The binder covered a surface of the Tsarbombavirus DUF7349 domain-containing protein formed mainly by strands and their adjoining loops. The strands offered polar side chains and exposed backbone, while the loops supplied aromatic rings, an isoleucine and acidic groups. All structures and effects on binding described here were predicted by computation, and none was measured in a laboratory.

Target sequence: MLIHEFFANKTVATYYGQVSFNEKGENDELPVEHQKELAKIDGYTFVDNAPKKAAPKKPASKAKAEDKEDKE

Starting binder sequence: SLNVTEQELDDIIDELNRLVDMVKAQPRPDPRLLMDLAMAGIAAAILLTELKRNGRASPMKVAALRDRVRRLRRRVEALN

Modelled complex:
Amino acid sequence: MLIHEFFANKTVATYYGQVSFNEKGENDELPVEHQKELAKIDGYTFVDNAPKKAAPKKPASKAKAEDKEDKE
Amino acid sequence: SLNVTEQELDDIIDELNRLVDMVKAQPRPDPRLLMDLAMAGIAAAILLTELKRNGRASPMKVAALRDRVRRLRRRVEALN
């Protein structure tokens, strides 16, 4: 997932075409390799969410994050 | 750092996207013009990021970007 906090609700032209960011400044449509290349530019951040798509089994990933916040 | 504004850089980003849309609407979009638009888009994004993080962006770089966008607009309008 490609993130830029300052580009919420924006489309930006890049080497890989126009990239549209949602309300949270996130894009998950661009291929992961292109996301990683853009993350080399200051302001862009790549977050690895790759293990989700093909998982046939569980929505537990959210539970892990919630459990983590509850600890403290 | 007065008001080389987030709004002006934001407007430049929006303009570049409109120009990209105009080029893509052509029967055979010129890939060199698309790359030149993309390079300007990345430069605008870097300057906006610098402004938001450091409270300033170079006025000379912003002016140069503005001139580059004007030249790109003319080329897009003149292609067809």

The 80-residue minibinder met the target with two helices. Helix 1 ran along target K10, T11, V12 and Q18, while helix 2 lay across target F6, F7, T14, Y15 and I41. Each step edited the binder and was compared with the reference, meaning the best design up to that point, initially the starting design.

## Step 1: N17T and G41W

With N17T in helix 1 and G41W in helix 2, computed binding went down sharply. Binder N17 had hydrogen-bonded to the backbone of target T11 and to target Q18, and binder G41 had grazed target V12 and A13. The variant could not be placed reliably on the target. Threonine may have been too short to keep the bonds, and tryptophan too large for the gap, but their effects were not separated. Neither edit was kept.

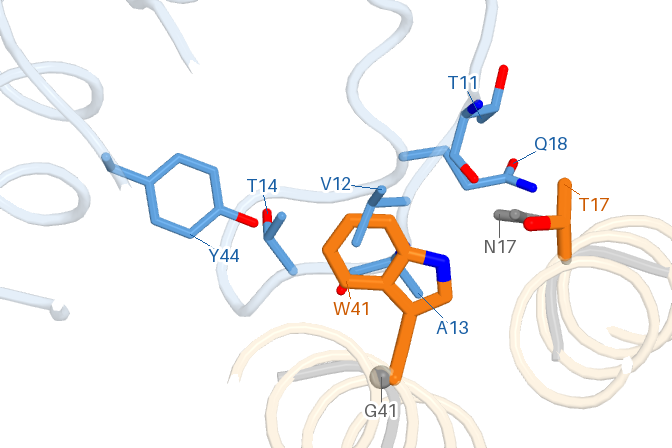
N17T and G41W, laid onto the reference pose near target T11, V12, A13 and Q18, with old side chains gray, new ones orange and target residues blue. Each close-up shows one of several predicted models, with close polar atoms joined by dashes; a bond that most other predictions lack is treated as absent in the text.

## Step 2: I13V and G41I

The pair I13V and G41I was computed to be strongly unfavorable and was dropped. Binder I13 had rested against target F7 and V12, and valine shortened it by one carbon. No dependable bound structure emerged. Both replacements of binder G41 added bulk where helix 2 approached the target strand, which suggested crowding, although each came with a second edit.

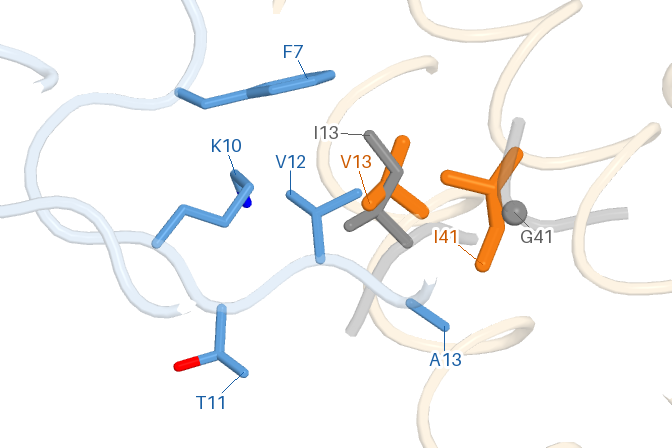
I13V and G41I beside target F7, V12 and A13.

## Step 3: I42Y

I42Y underperformed the reference in silico. Binder I42, in the middle of helix 2, had nestled among target T14, Y15 and I41. The position of the tyrosine variant was too uncertain to assign new contacts, but a long, rigid ring with a polar tip plausibly fitted this largely nonpolar site less well. Isoleucine was retained.

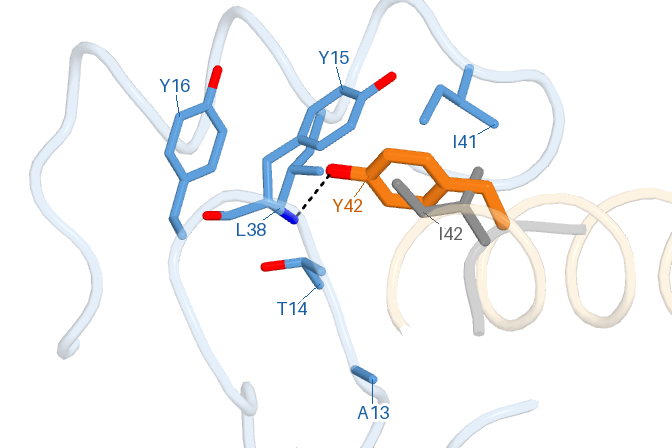
I42Y among target T14, Y15, L38 and I41.

## Step 4: R53K

R53K left computed binding essentially unchanged and was not adopted. Like the arginine before it, the lysine on helix 2 lay against target F6 and formed a salt bridge with target D42. Either residue apparently supplied what this site used, an aliphatic stem ending in a positive charge.

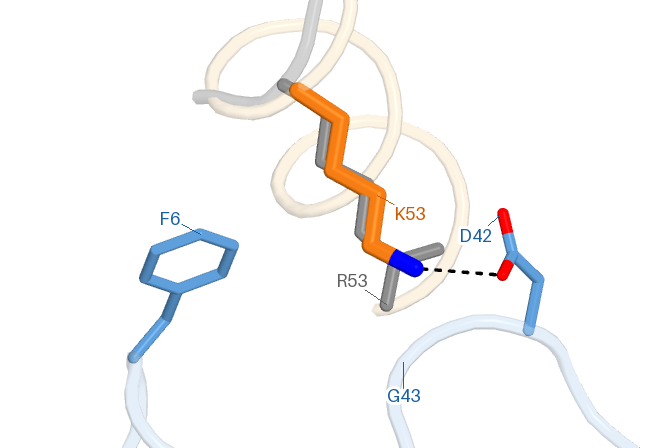
R53K next to target F6, D42 and G43.

## Step 5: K52S and R53K

Computed binding went down when K52S was combined with R53K, so the reference stood. Binder K52 and R53 had both leaned on target F6, and the variant had no well-defined placement. Since R53K alone had been neutral, the decline pointed either to the short serine or to the two edits together, perhaps through reduced cover of the target ring.

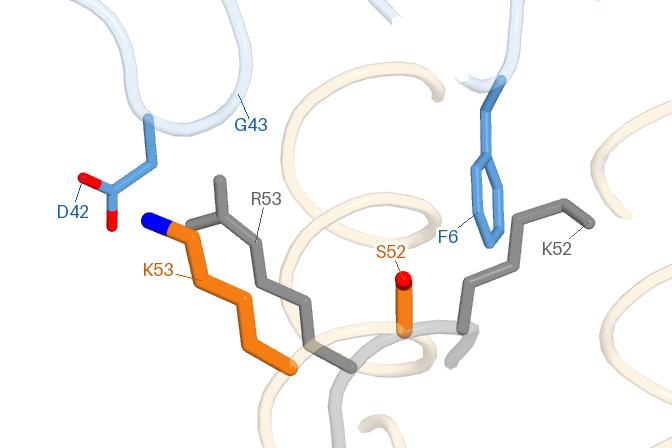
K52S and R53K with target F6, D42 and G43.

## Step 6: D10Q and L37M

The variant carrying D10Q and L37M roughly matched the reference in silico and was set aside. The salt bridge from binder D10 to target K10 became a hydrogen bond from glutamine, and methionine at binder position 37 only brushed target A13, as leucine had. Binder T49 also gained contact with target G43. A neutral polar partner for the target lysine seemed adequate in this setting.

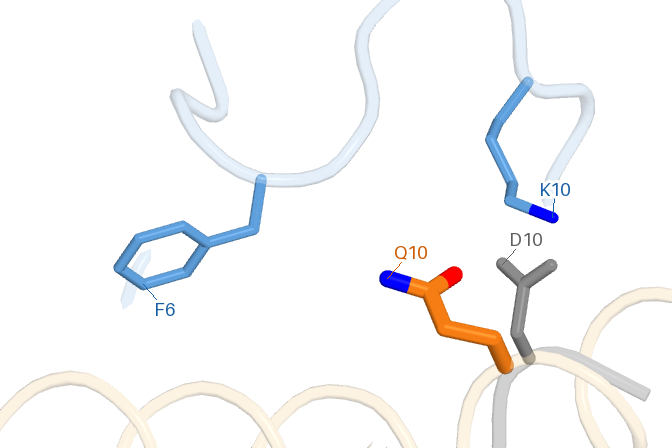
D10Q near target F6 and K10.

## Step 7: M35W and K52D

M35W and K52D, both in helix 2, were together computed to be unfavorable and were discarded. Binder M35 had lain against target Y15, and binder K52 against target F6. The new complex was too uncertain to interpret. Tryptophan may have been too bulky beside the tyrosine, or aspartate may have been repelled by nearby target E5 and D42, but neither edit could be singled out.

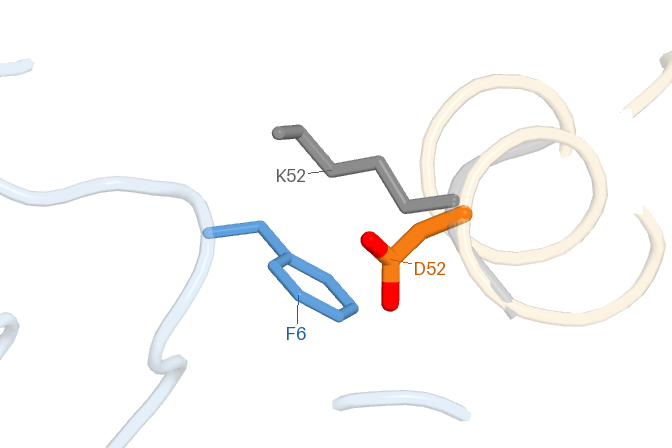
K52D beside target F6, with the variant laid onto the reference pose.

## Step 8: A45I

A45I drove computed binding down, and alanine stayed. The methyl group of binder A45 had sat against target F7, whereas the isoleucine variant lacked a credible bound arrangement. A larger, branched side chain probably exceeded the room between helix 2 and the target, offsetting any benefit from extra nonpolar surface.

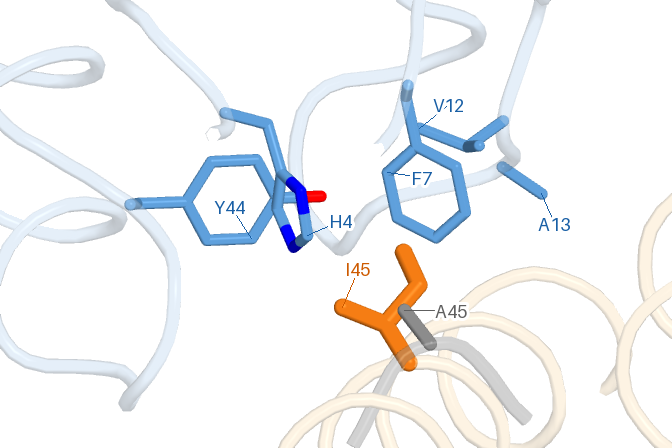
A45I facing target H4, F7, V12 and Y44.

## Step 9: A38G

Computed binding went up with A38G, and this variant became the reference. Binder A38 had pressed against target T14, while glycine made only light contact with target A13, T14 and Y15. Elsewhere, the salt bridge between binder D14 and target K10 was lost. Glycine usually costs a helix some stability, so the gain suggested that removing the methyl group let helix 2 settle more comfortably over the target.

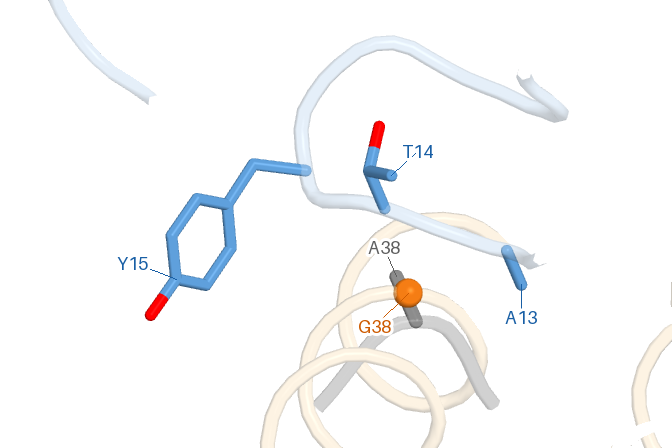
A38G opposite target A13, T14 and Y15.

## Step 10: L48Y

L48Y outperformed the reference in silico and was carried forward with A38G. Leucine at this helix 2 position had contacted target F7, and tyrosine reached both F6 and F7. The broader ring likely suited these neighboring phenylalanines by covering more of their aromatic surface.

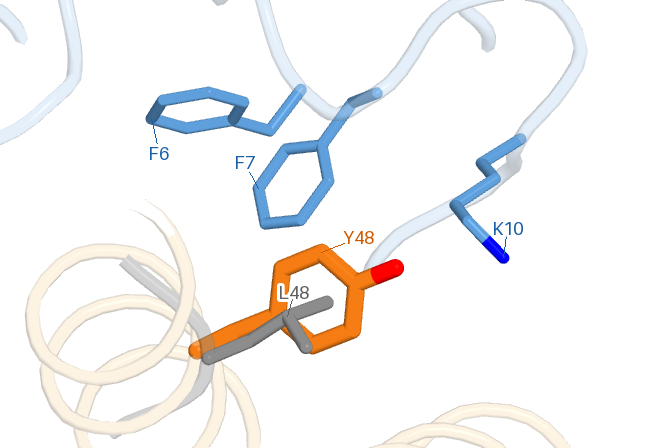
L48Y alongside target F6, F7 and K10.

## Step 11: D21Q and Y48L

Combining D21Q with the reversion Y48L was computed to be unfavorable, and the reference kept D21 and Y48. Glutamine preserved the aspartate's hydrogen bond to target Q18. Leucine touched target F7 and K10 but no longer F6, while binder T49 gained packing against target H4. Given step 10, loss of the tyrosine was the likelier cause, though a contribution from D21Q could not be excluded.

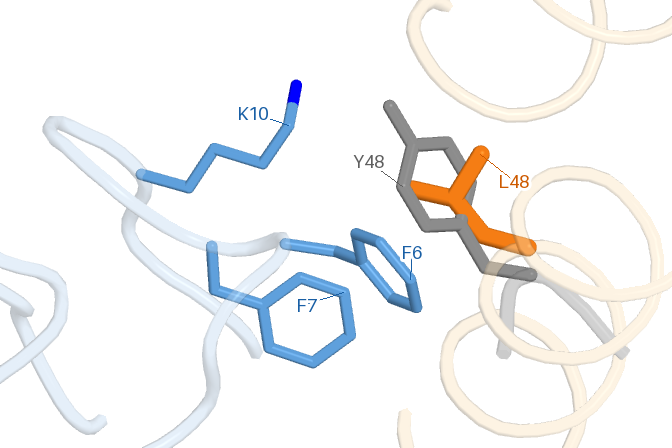
Y48L near target F6, F7 and K10.

## Step 12: I42S and T49I

Computed binding went down steeply with I42S and T49I, and both were rejected. Serine at binder position 42 still touched target Y15 and hydrogen-bonded to target D42, but gave up target T14 and I41. Isoleucine at binder position 49 replaced the threonine's hydrogen bond to target H4 with simple packing.

Binder R53 also lost its hold on target F6 and D42. New contacts from binder I13 to target F7 and from binder I46 to target D42 evidently did not compensate. An underfilled nonpolar site and the lost polar links could each have contributed.

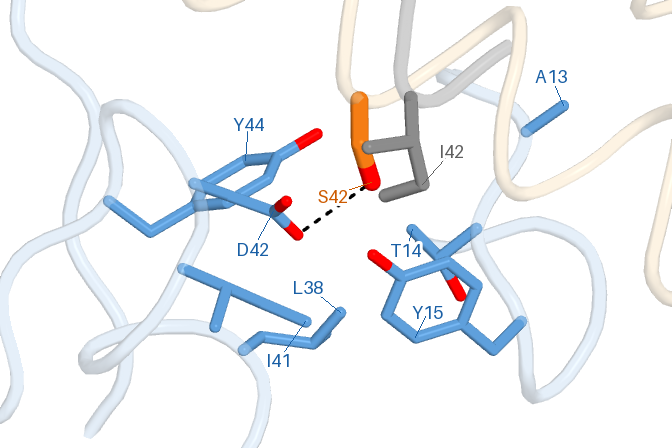
I42S amid target T14, Y15, I41 and D42.

## Step 13: E8D and D67R

E8D in helix 1 and D67R in helix 3 were jointly computed to be favorable, and they joined A38G and L48Y in the reference. Neither position held a persistent contact with the target before or after, so the contacts did not explain the gain. An indirect effect of the more positive net charge was possible but untested.

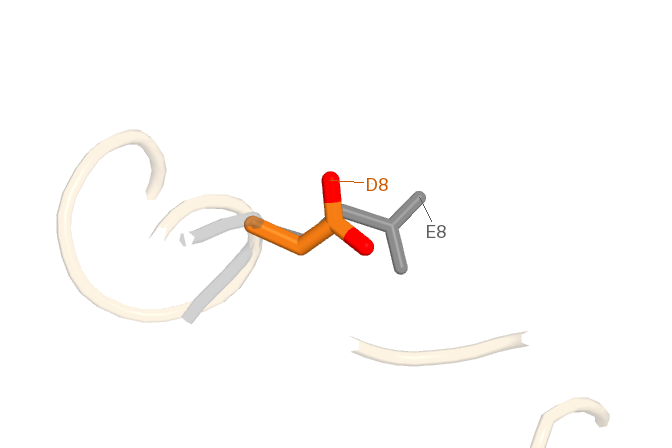
E8D on the binder, with no target residue close enough to be drawn.

## Step 14: M39S

M39S was computed to be neutral and was not retained. Both methionine and serine at this helix 2 position touched target Y15, although the variant lacked the backbone hydrogen bond between binder N17 and target Q18. The long nonpolar side chain appeared to add little here.

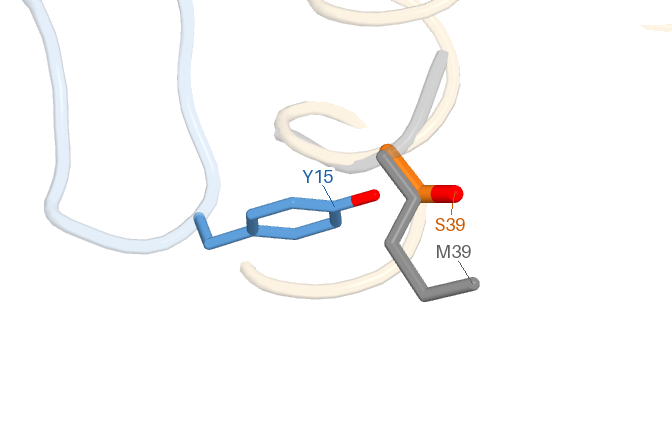
M39S next to target Y15.

## Step 15: I42W

I42W underperformed in silico by a wide margin, leaving the reference in place. Tryptophan kept the isoleucine's contacts with target Y15 and I41 and extended to target L38, but lost target T14. As with tyrosine in step 3, a large ring seemed poorly matched to the site, perhaps because it disturbed the close seating of helix 2.

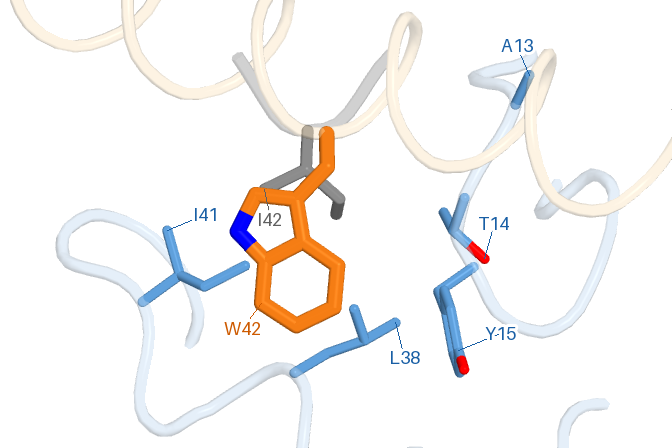
I42W among target T14, Y15, L38 and I41.

## Step 16: K52S

On its own, K52S made no clear difference to computed binding, and lysine was kept. Serine still contacted target F6, so the length and charge of binder K52 appeared dispensable here. The decline in step 5 may therefore have required both edits, or depended on the earlier reference, which lacked binder Y48 beside the same target ring.

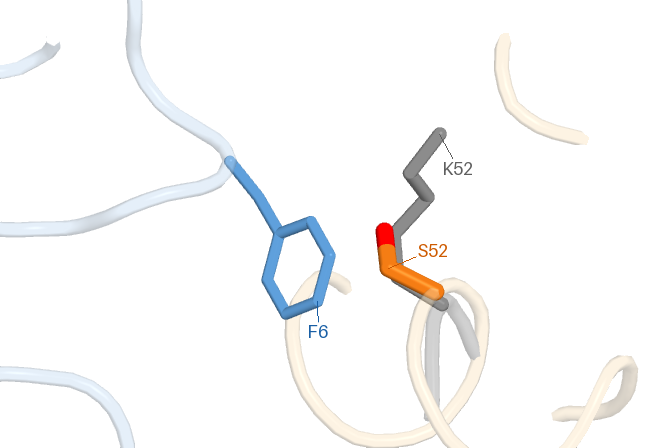
K52S beside target F6.

## Step 17: D21E

Computed binding held about level with D21E, which was not carried forward. Binder D21 had hydrogen-bonded to target Q18, whereas the longer glutamate only skimmed it. The backbone hydrogen bond between binder N17 and target Q18 also disappeared. These particular bonds seemed to carry little weight in the prediction.

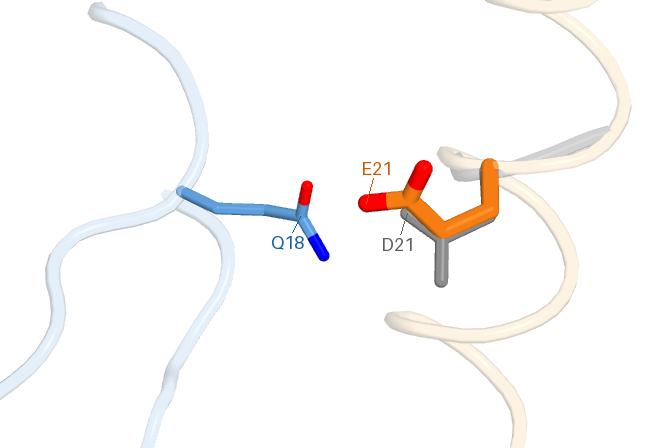
D21E near target Q18.

## Step 18: K24M

K24M performed on a par with the reference in silico and was left out. The hydrogen bond from binder K24 to target Q18 was lost, and methionine found no lasting contact in its place. Together with step 17, this suggested that the far end of helix 1 was a tolerant edge of the interface.

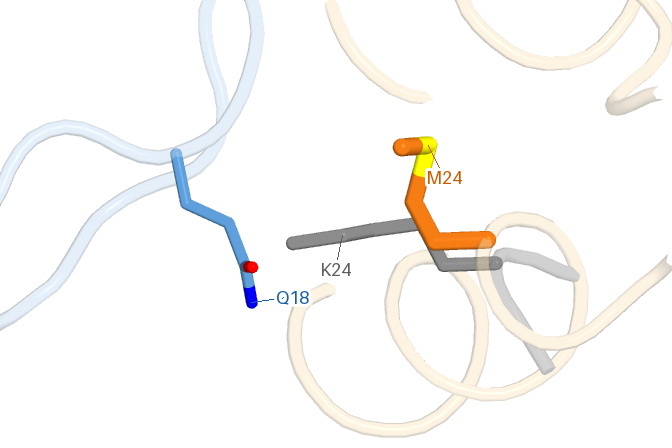
K24M with target Q18.

## Step 19: I42L

I42L was computed to be unfavorable, and isoleucine remained. Leucine preserved the contacts with target T14, Y15 and I41 and added target L38 and Y44, so lost contacts could not account for the result. Because the two side chains are isomers, shape was the likely difference, with the branch next to the backbone in isoleucine fitting the site better.

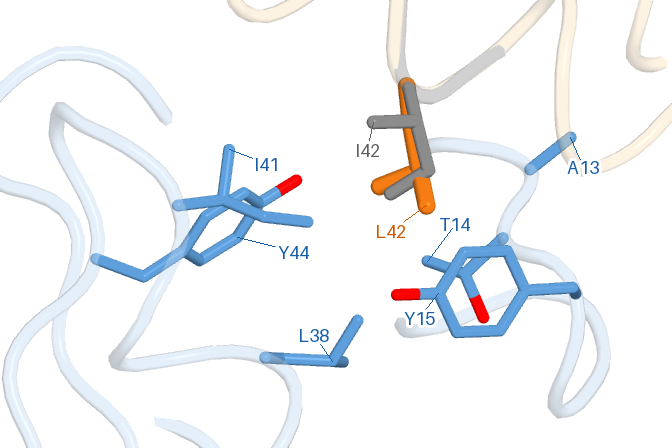
I42L surrounded by target T14, Y15, L38, I41 and Y44.

## The final design and the target's preferences

The best design overall was the reference established in step 13, carrying E8D, A38G, L48Y and D67R. It far outperformed the starting design in silico, and its interface was predicted with confidence.

Final binder sequence: SLNVTEQDLDDIIDELNRLVDMVKAQPRPDPRLLMDLGMAGIAAAILYTELKRNGRASPMKVAALRRRVRRLRRRVEALN

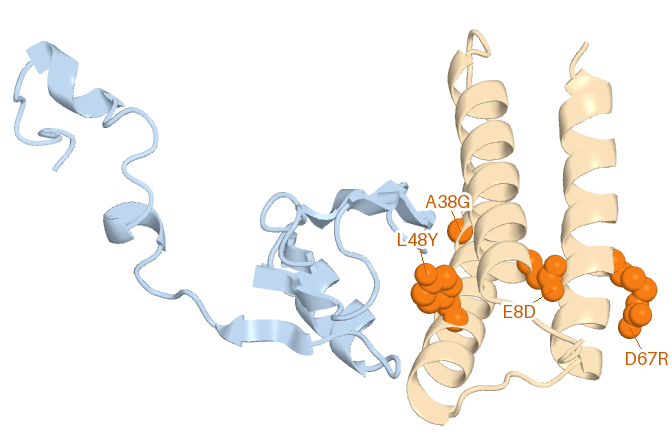
The whole final complex, with the target pale blue, the binder pale orange and the side chains that differ from the start shown as orange spheres.

The predictions favored a closely fitted helix 2 as the core of the interface. Isoleucine was preferred at binder position 42, against target T14, Y15 and I41. Small residues suited the positions around it, with glycine at 38, alanine at 45 and, on less direct evidence, glycine at 41. Extra bulk was rewarded at binder position 48, where tyrosine covered target F6, F7 and K10 in the final model.

Polar contacts bordered this core. Binder N17 bonded to target T11 and Q18, and binder T49 to target H4. Both looked worth preserving, although each was replaced only alongside another edit. Binder R53 paired with target E5 and D42 in the final model, and lysine had served about as well in the starting design. Binder positions 10, 21, 24, 37, 39 and 52 each tolerated at least one substitution.

The predictions argued against leucine or large aromatic residues at binder position 42 and against isoleucine at 45. Less directly, they disfavored serine at 42 and bulk at 41. Overall, they favored a binder that offered this target a precisely shaped isoleucine among small neighbors, an aromatic ring over its paired phenylalanines, and polar partners around the rim.